# Editing a nanobody against a Thalassobaculum carrier domain

The target was a carrier domain-containing protein from Thalassobaculum, possibly one domain of a larger chain: MSAERFETVCAVVAETLDVDRAEIDADTCSATLPLWDSLAHLMIINAVEKRFDIVLPRRDAYTVRNVGELAGLVDRQLATGA

The starting binder was a 119-residue nanobody: QVQLAETGGGLVQPGGARTLSCAASESILNFVLMGWYRQAPGKPRELVAEIDYLGTTYYGDSLKGRFTISRDNAANTVNLQMNNLAPEDTALYYCNALQLIGAIAYDYWGQGTQVTVSS

Modelled complex:
């Protein structure tokens, strides 16, 4: 996965949550950032899909546990020609 | 405890059509995702179709075009329209619902309804 793609995912997450980019890394999740609740999770998925112009597999999107997993899912979806 | 109930299974002739329905013990609006899976004897369970809270659908690769998932909010059901059925569609069809609470996913499954396609 390119550093540019990972940075873009982190930026989208930070923007969606309205937090400093510095608070976001691969391990960021609802346990480490309580602002990431159920509604925020849905907003993050929508924002990522719009930013990359993709549709993620729905179950995988809703079950990711942190930013690193989300970025991996995005990378895999882009590789399969979404 | 969330309970899911499948209906609409049974025997159908090749080329036929059938609609499966999944009713939930609470509002289907409480689930971020609902879907249908199937399992034929000797094969792994596979995704048939899923629909999320926005109406976004996703289909199993081999099933796209013959099957349609839809949500009926008035009936509180998620439905699977199956067209042009063939013997390879014979399987136990399961309803699945996913609930997101505090960004944690909780998974619910029905008991399944058998669809049998015979000559």
């Amino acid at each position: 996965m390119s550093a540019e793609r990972f940075e873009t995912v982190c930026a989208v997450v930070a923007e969606t949550l309205d937090v400093d980019r510095a608070e976001i890394d691969a391990d960021t999740c609802s346990a480490t950032l309580p602002l990431w609740d159920s509604l925020a999770h849905l907003m993050i998925i929508n924002a990522v899909e719009k930013r990359f112009d993709i549709v993620l597999p729905r179950r995988d999107a809703y079950t990711v546990r942190n930013v690193g997993e989300l970025a991996g899912l995005v990378d895999r979806q882009l590789a399969t020609g979404a | 405890q969330v309970q899911l109930a499948e209906t609409g299974g049974g025997l159908v002739q090749p080329g036929g059509a059938r609609t499966l329905s999944c009713a939930a013990s609470e509002s289907i609006l409480n689930f971020v995702l609902m879907g249908w899976y199937r399992q034929a004897p000797g094969k792994p369970r596979e995704l048939v179709a899923e629909i999320d809270y926005l109406g976004t659908t996703y289909y199993g690769d081999s099933l796209k075009g013959r099957f349609t998932i839809s949500r009926d909010n008035a009936a509180n059901t998620v439905n699977l329209q199956m067209n042009n059925l063939a013997p390879e569609d014979t399987a136990l069809y399961y309803c699945n619902a996913l609930q997101l609470i505090g960004a944690i996913a909780y998974d619910y499954w029905g008991q399944g309804t058998q669809v049998t396609v015979s000559s």

The target site included helical residues S38, H41, L42, R58, R59, Y62, T63 and Q77, along with loop residues W36, D37 and V55 to P57. Numbering is sequential along each chain and follows no antibody scheme.

All structures and outcomes here came from a prediction model, and real binding may differ. Each step was compared with the current lead, initially the starting nanobody.

## Step 1: D52F and L100Y

Against the current lead, D52F with L100Y was predicted to give a far poorer binder. In CDR2, D52 had formed a salt bridge with target R58 and a hydrogen bond with Y62. In CDR3, L100 had rested against target S38, H41 and L42. The variant had no reliable pose, and neither aromatic replacement could be blamed alone.

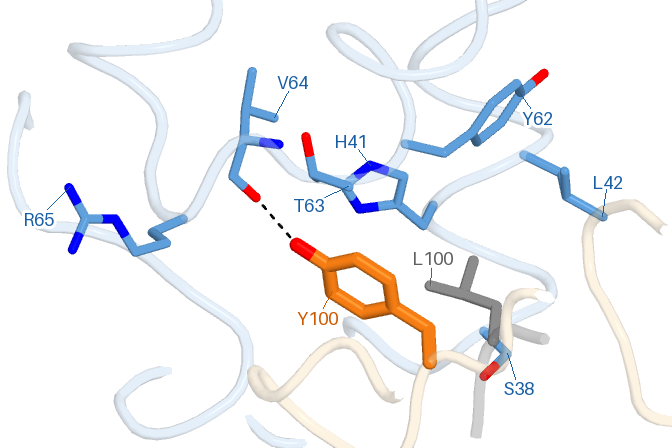
L100Y near target S38, H41, L42 and Y62, with the old side chain gray, the new one orange and target residues blue. In every panel, a dashed line is a polar contact in that particular model; the text counts only contacts that most of the models share.

## Step 2: L98D

The L98D variant seemed, in the model, to bind less strongly. This CDR3 position traded packing against target T63 for a salt bridge with R59. An exposed charge pair may not repay the loss of a hydrophobic contact.

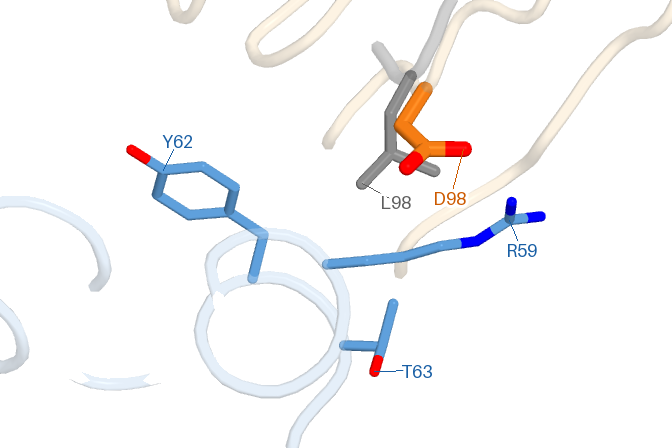
L98D with target R59, Y62 and T63.

## Step 3: L98E and L100K

The binder was altered by L98E and L100K, and its predicted grip loosened greatly. No dependable pose emerged. The leucines had covered target T63 and the patch around L42, where charged groups may be costly to bury, though their effects were not separated.

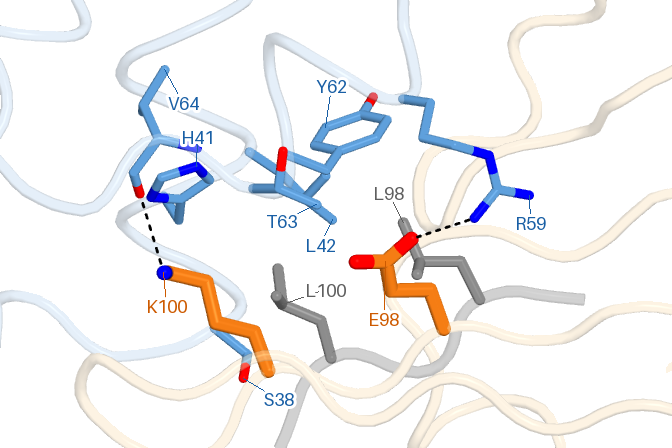
L98E and L100K with target S38, H41, L42, R59 and T63.

## Step 4: L33N

For L33N, the computed verdict was higher affinity, and the variant became the lead. In CDR1, leucine had touched target R58, R59 and Y62, whereas asparagine kept only R58 and Y62. Binder L98 gained contact with Y62, and N96 lost its hydrogen bond to R59. A small polar side chain may suit these charged surroundings better.

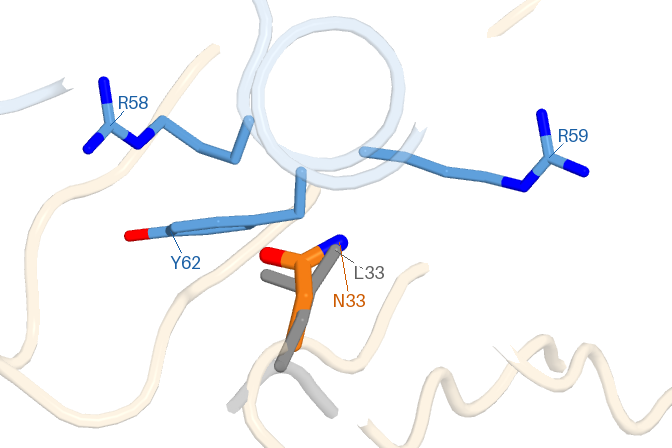
L33N with target R58, R59 and Y62.

## Step 5: Y53R

Compared with the current lead, Y53R was expected to make a much weaker binder. The CDR2 tyrosine had leaned on target L42, but arginine only grazed L39 and L42. Binder L54 picked up L42 as L100 lost it, while Y37 and L98 left target R59. A flexible, charged chain was probably a poor substitute for a ring on this hydrophobic patch.

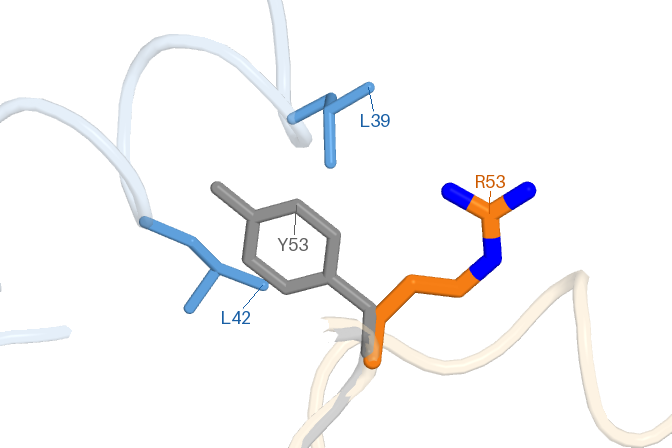
Y53R with target L39 and L42, the old binder laid onto the new pose.

## Step 6: G102D

The G102D variant appeared to bind more tightly in the prediction and was carried forward. In the lead, this CDR3 glycine had only brushed target S38, while aspartate made a backbone hydrogen bond to it. Being less flexible than glycine, it may have steadied the loop.

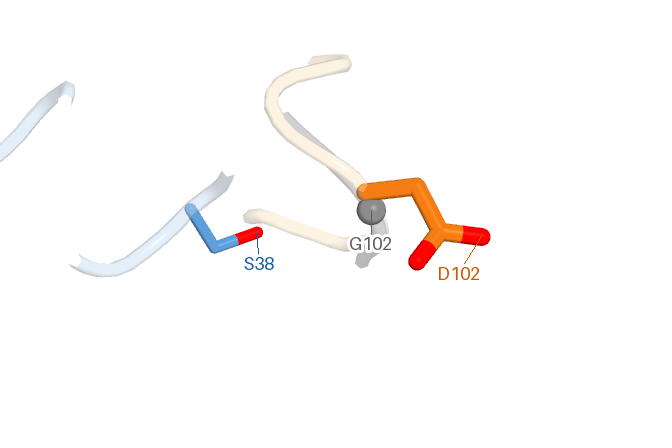
G102D with target S38.

## Step 7: A103G

With A103G, the modelled grip slackened sharply. This CDR3 alanine had nestled against target W36 and D37, with its backbone hydrogen-bonded to S38. Glycine removed the methyl group and allowed more backbone freedom, and the model found no convincing pose.

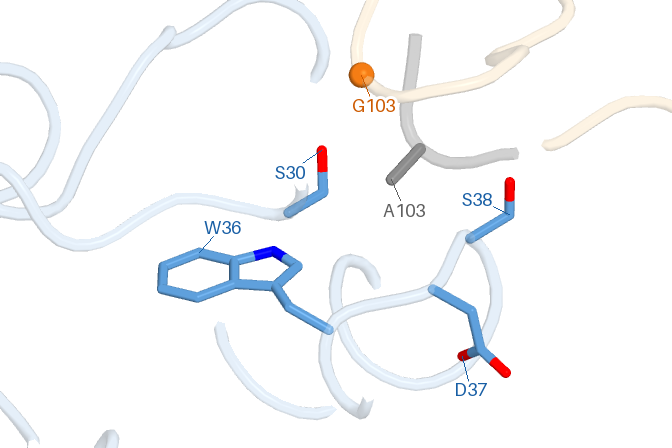
A103G with target W36, D37 and S38.

## Step 8: L98I and A103G

Together, L98I and A103G were predicted to be strongly affinity-reducing. G103 kept the backbone bond to target S38 but lost W36 and D37. I98 touched R59 without reaching Y62 or T63 as leucine had. Binder V32 gained target L42, while L100 lost it and Y53 left Y62. Since A103G alone had fared as badly, the isoleucine's share was unclear.

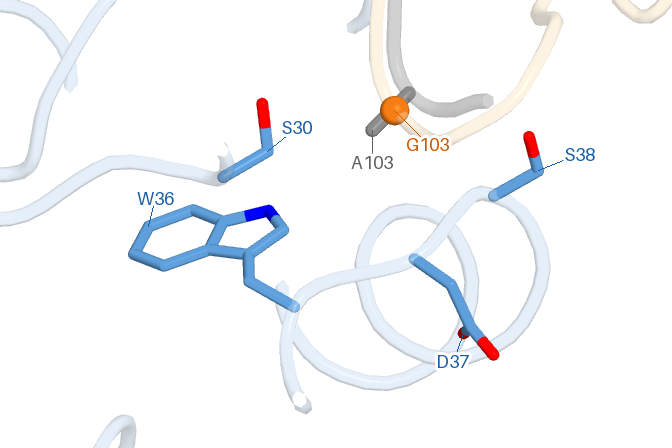
A103G with target W36, D37 and S38.

## Step 9: D107S

D107S was predicted to leave binding about unchanged, so the lead stayed. This CDR3 position exchanged its salt bridge with target R59 for a hydrogen bond, and binder N96 regained its own bond to R59. Neutral polar partners apparently served that arginine about as well.

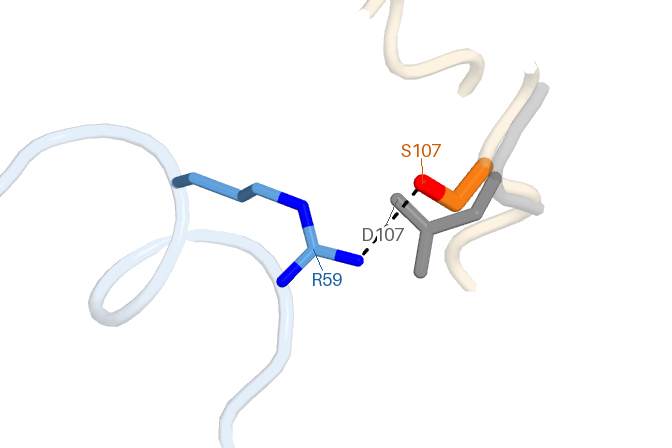
D107S with target R59.

## Step 10: L54S and A103G

The variant carrying L54S and A103G seemed, computationally, to bind about as strongly as the current lead and was not kept. G103 again held target S38 through its backbone while losing W36 and D37. Serine may have offset the glycine's cost, but the contacts did not show how: neither leucine nor serine at CDR2 position 54 steadily touched the target.

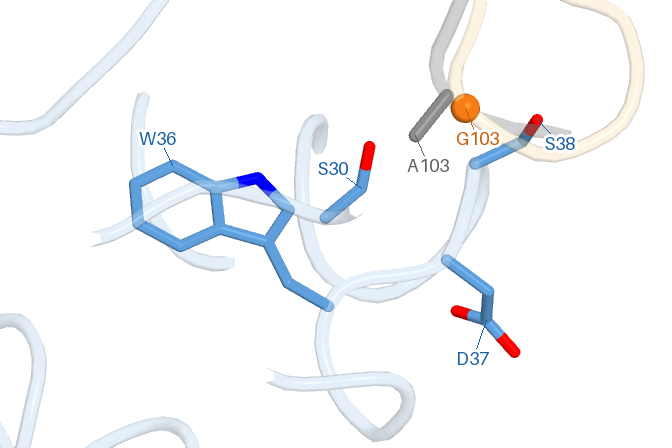
A103G with target W36, D37 and S38.

## Step 11: Y53T

After Y53T, the binder's predicted hold was looser. Tyrosine had spanned target L42 and Y62, whereas threonine made no lasting contact. Binder D52 also lost packing against target R58, and L100 against L42. The large ring seemed to provide both reach and support for its neighbours.

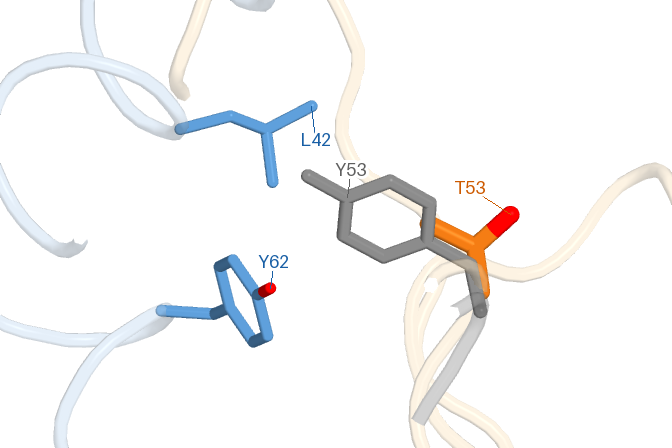
Y53T with target L42 and Y62.

## Step 12: E50F

The computed effect of E50F was a large drop in affinity. This CDR2 glutamate had hydrogen-bonded to the backbone of target R58 and R59. Phenylalanine cannot make those bonds and adds bulk, which may explain why no trustworthy pose was found.

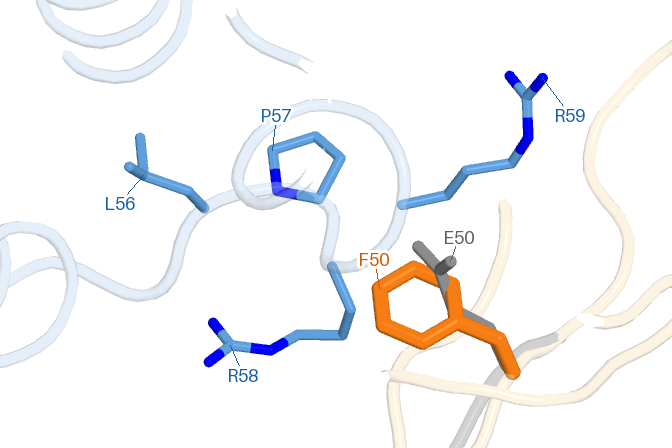
E50F with target L56, P57, R58 and R59, the variant laid onto the earlier design's pose.

## Step 13: N33L and I104L

Against the current lead, N33L with I104L was predicted to bind far less well. N33 had by now touched only target Y62, and leucine added R58 and R59. In CDR3, position 104 lost its faint contact with target S30. Binder N96 regained its bond to R59, but binder Y58 let go of target V55 and Q77.

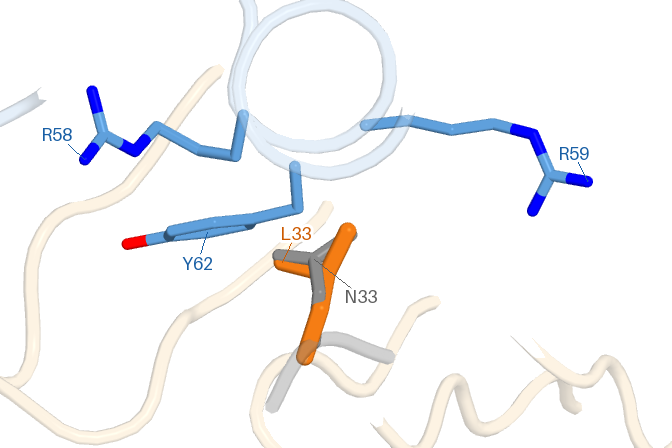
N33L with target R58, R59 and Y62.

## Step 14: L100I

The L100I variant looked much weaker in the model, with no settled pose. Leucine had fitted against target S38, H41 and L42. Isoleucine is just as large and similarly hydrophobic but branches nearer the backbone, so shape probably mattered here.

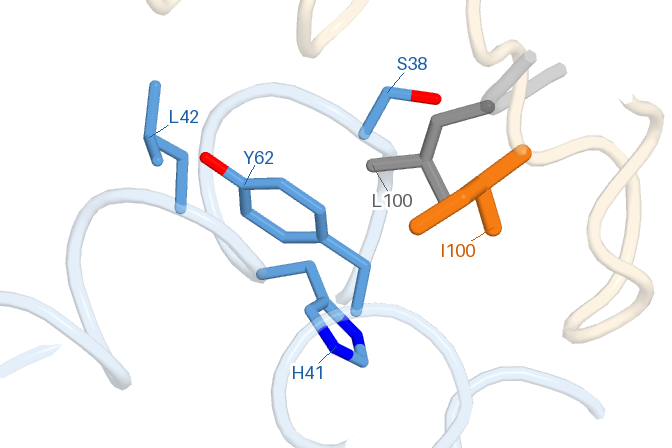
L100I with target S38, H41, L42 and Y62.

## Step 15: N33L

The binder was changed by N33L alone, and its expected grip weakened. Leucine again added target R58 and R59 and the N96 bond returned, while binder Y58 lost packing against target Q77. Extra contact at position 33 may have come at the expense of fit elsewhere. The milder decline suggested that I104L had contributed in step 13.

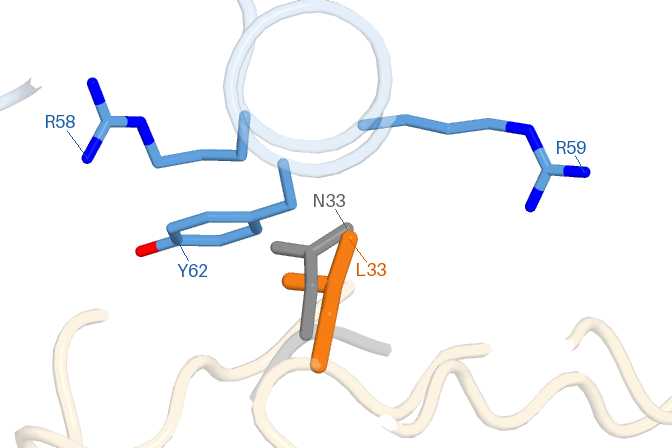
N33L with target R58, R59 and Y62.

## Step 16: D52T

D52T was assessed by the model as sharply affinity-reducing, and no reliable pose remained. Aspartate had linked target R58 and Y62 through a salt bridge and a hydrogen bond. Threonine is polar but uncharged, so the carboxylate was probably what this spot needed.

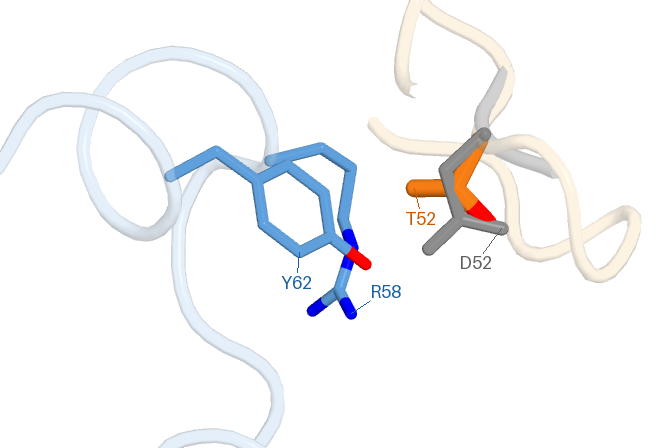
D52T with target R58 and Y62, the variant laid onto the earlier design's pose.

## Step 17: L54S and A105G

Relative to the current lead, L54S with A105G was predicted to give a better binder, and both were kept. Position 54 still made no steady contact. In CDR3, A105 had rested on target T63, which glycine only skimmed, and binder L100 lost target H41. These contacts did not explain the gain, and neither replacement was tried alone.

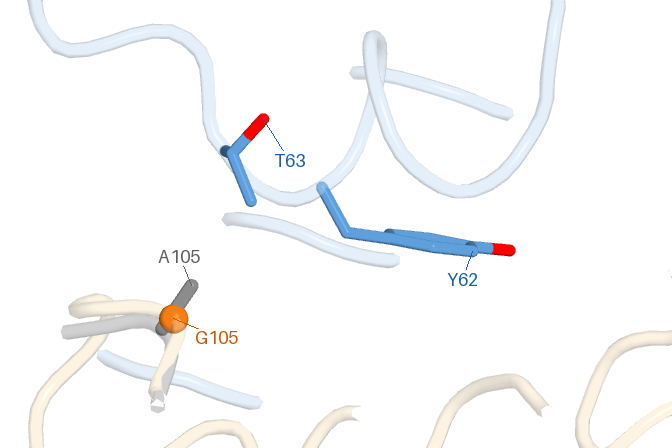
A105G with target Y62 and T63.

## The final design

The best design carried L33N, L54S, G102D and A105G. It was predicted to bind far better than the start, with a confidently modelled interface.

Final sequence: QVQLAETGGGLVQPGGARTLSCAASESILNFVNMGWYRQAPGKPRELVAEIDYSGTTYYGDSLKGRFTISRDNAANTVNLQMNNLAPEDTALYYCNALQLIDAIGYDYWGQGTQVTVSS

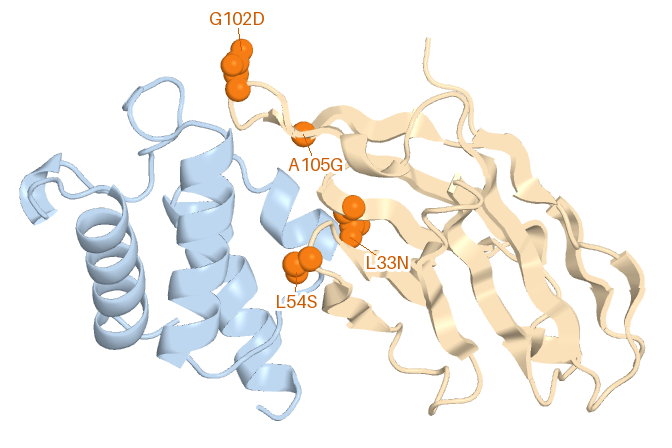
The final complex, with the target pale blue, the binder pale orange and the side chains that differ from the start as orange spheres.

## What this target wants

The predictions favored acidic side chains at binder positions 50 and 52, with glutamate holding the backbone of target R58 and R59 and aspartate joining R58 to Y62. Nearby, asparagine was preferred to leucine at 33. Binder Y58 covered target V55 to R58 and Q77, though it was never varied. At 107, either aspartate or serine could partner target R59.

For packing, the predictions favored tyrosine at binder 53 over target L42 and Y62, leucine at 100 against S38 and L42, and leucine at 98 against R59 and T63. The CDR3 backbone held target S38, with aspartate preferred to glycine at 102 and alanine the safer choice at 103.

The model argued against removing the acids at binder 50 or 52, putting charge at 53 or 98, shrinking Y53, or changing the branching of L100. Glycine at 103 was tolerated only alongside L54S.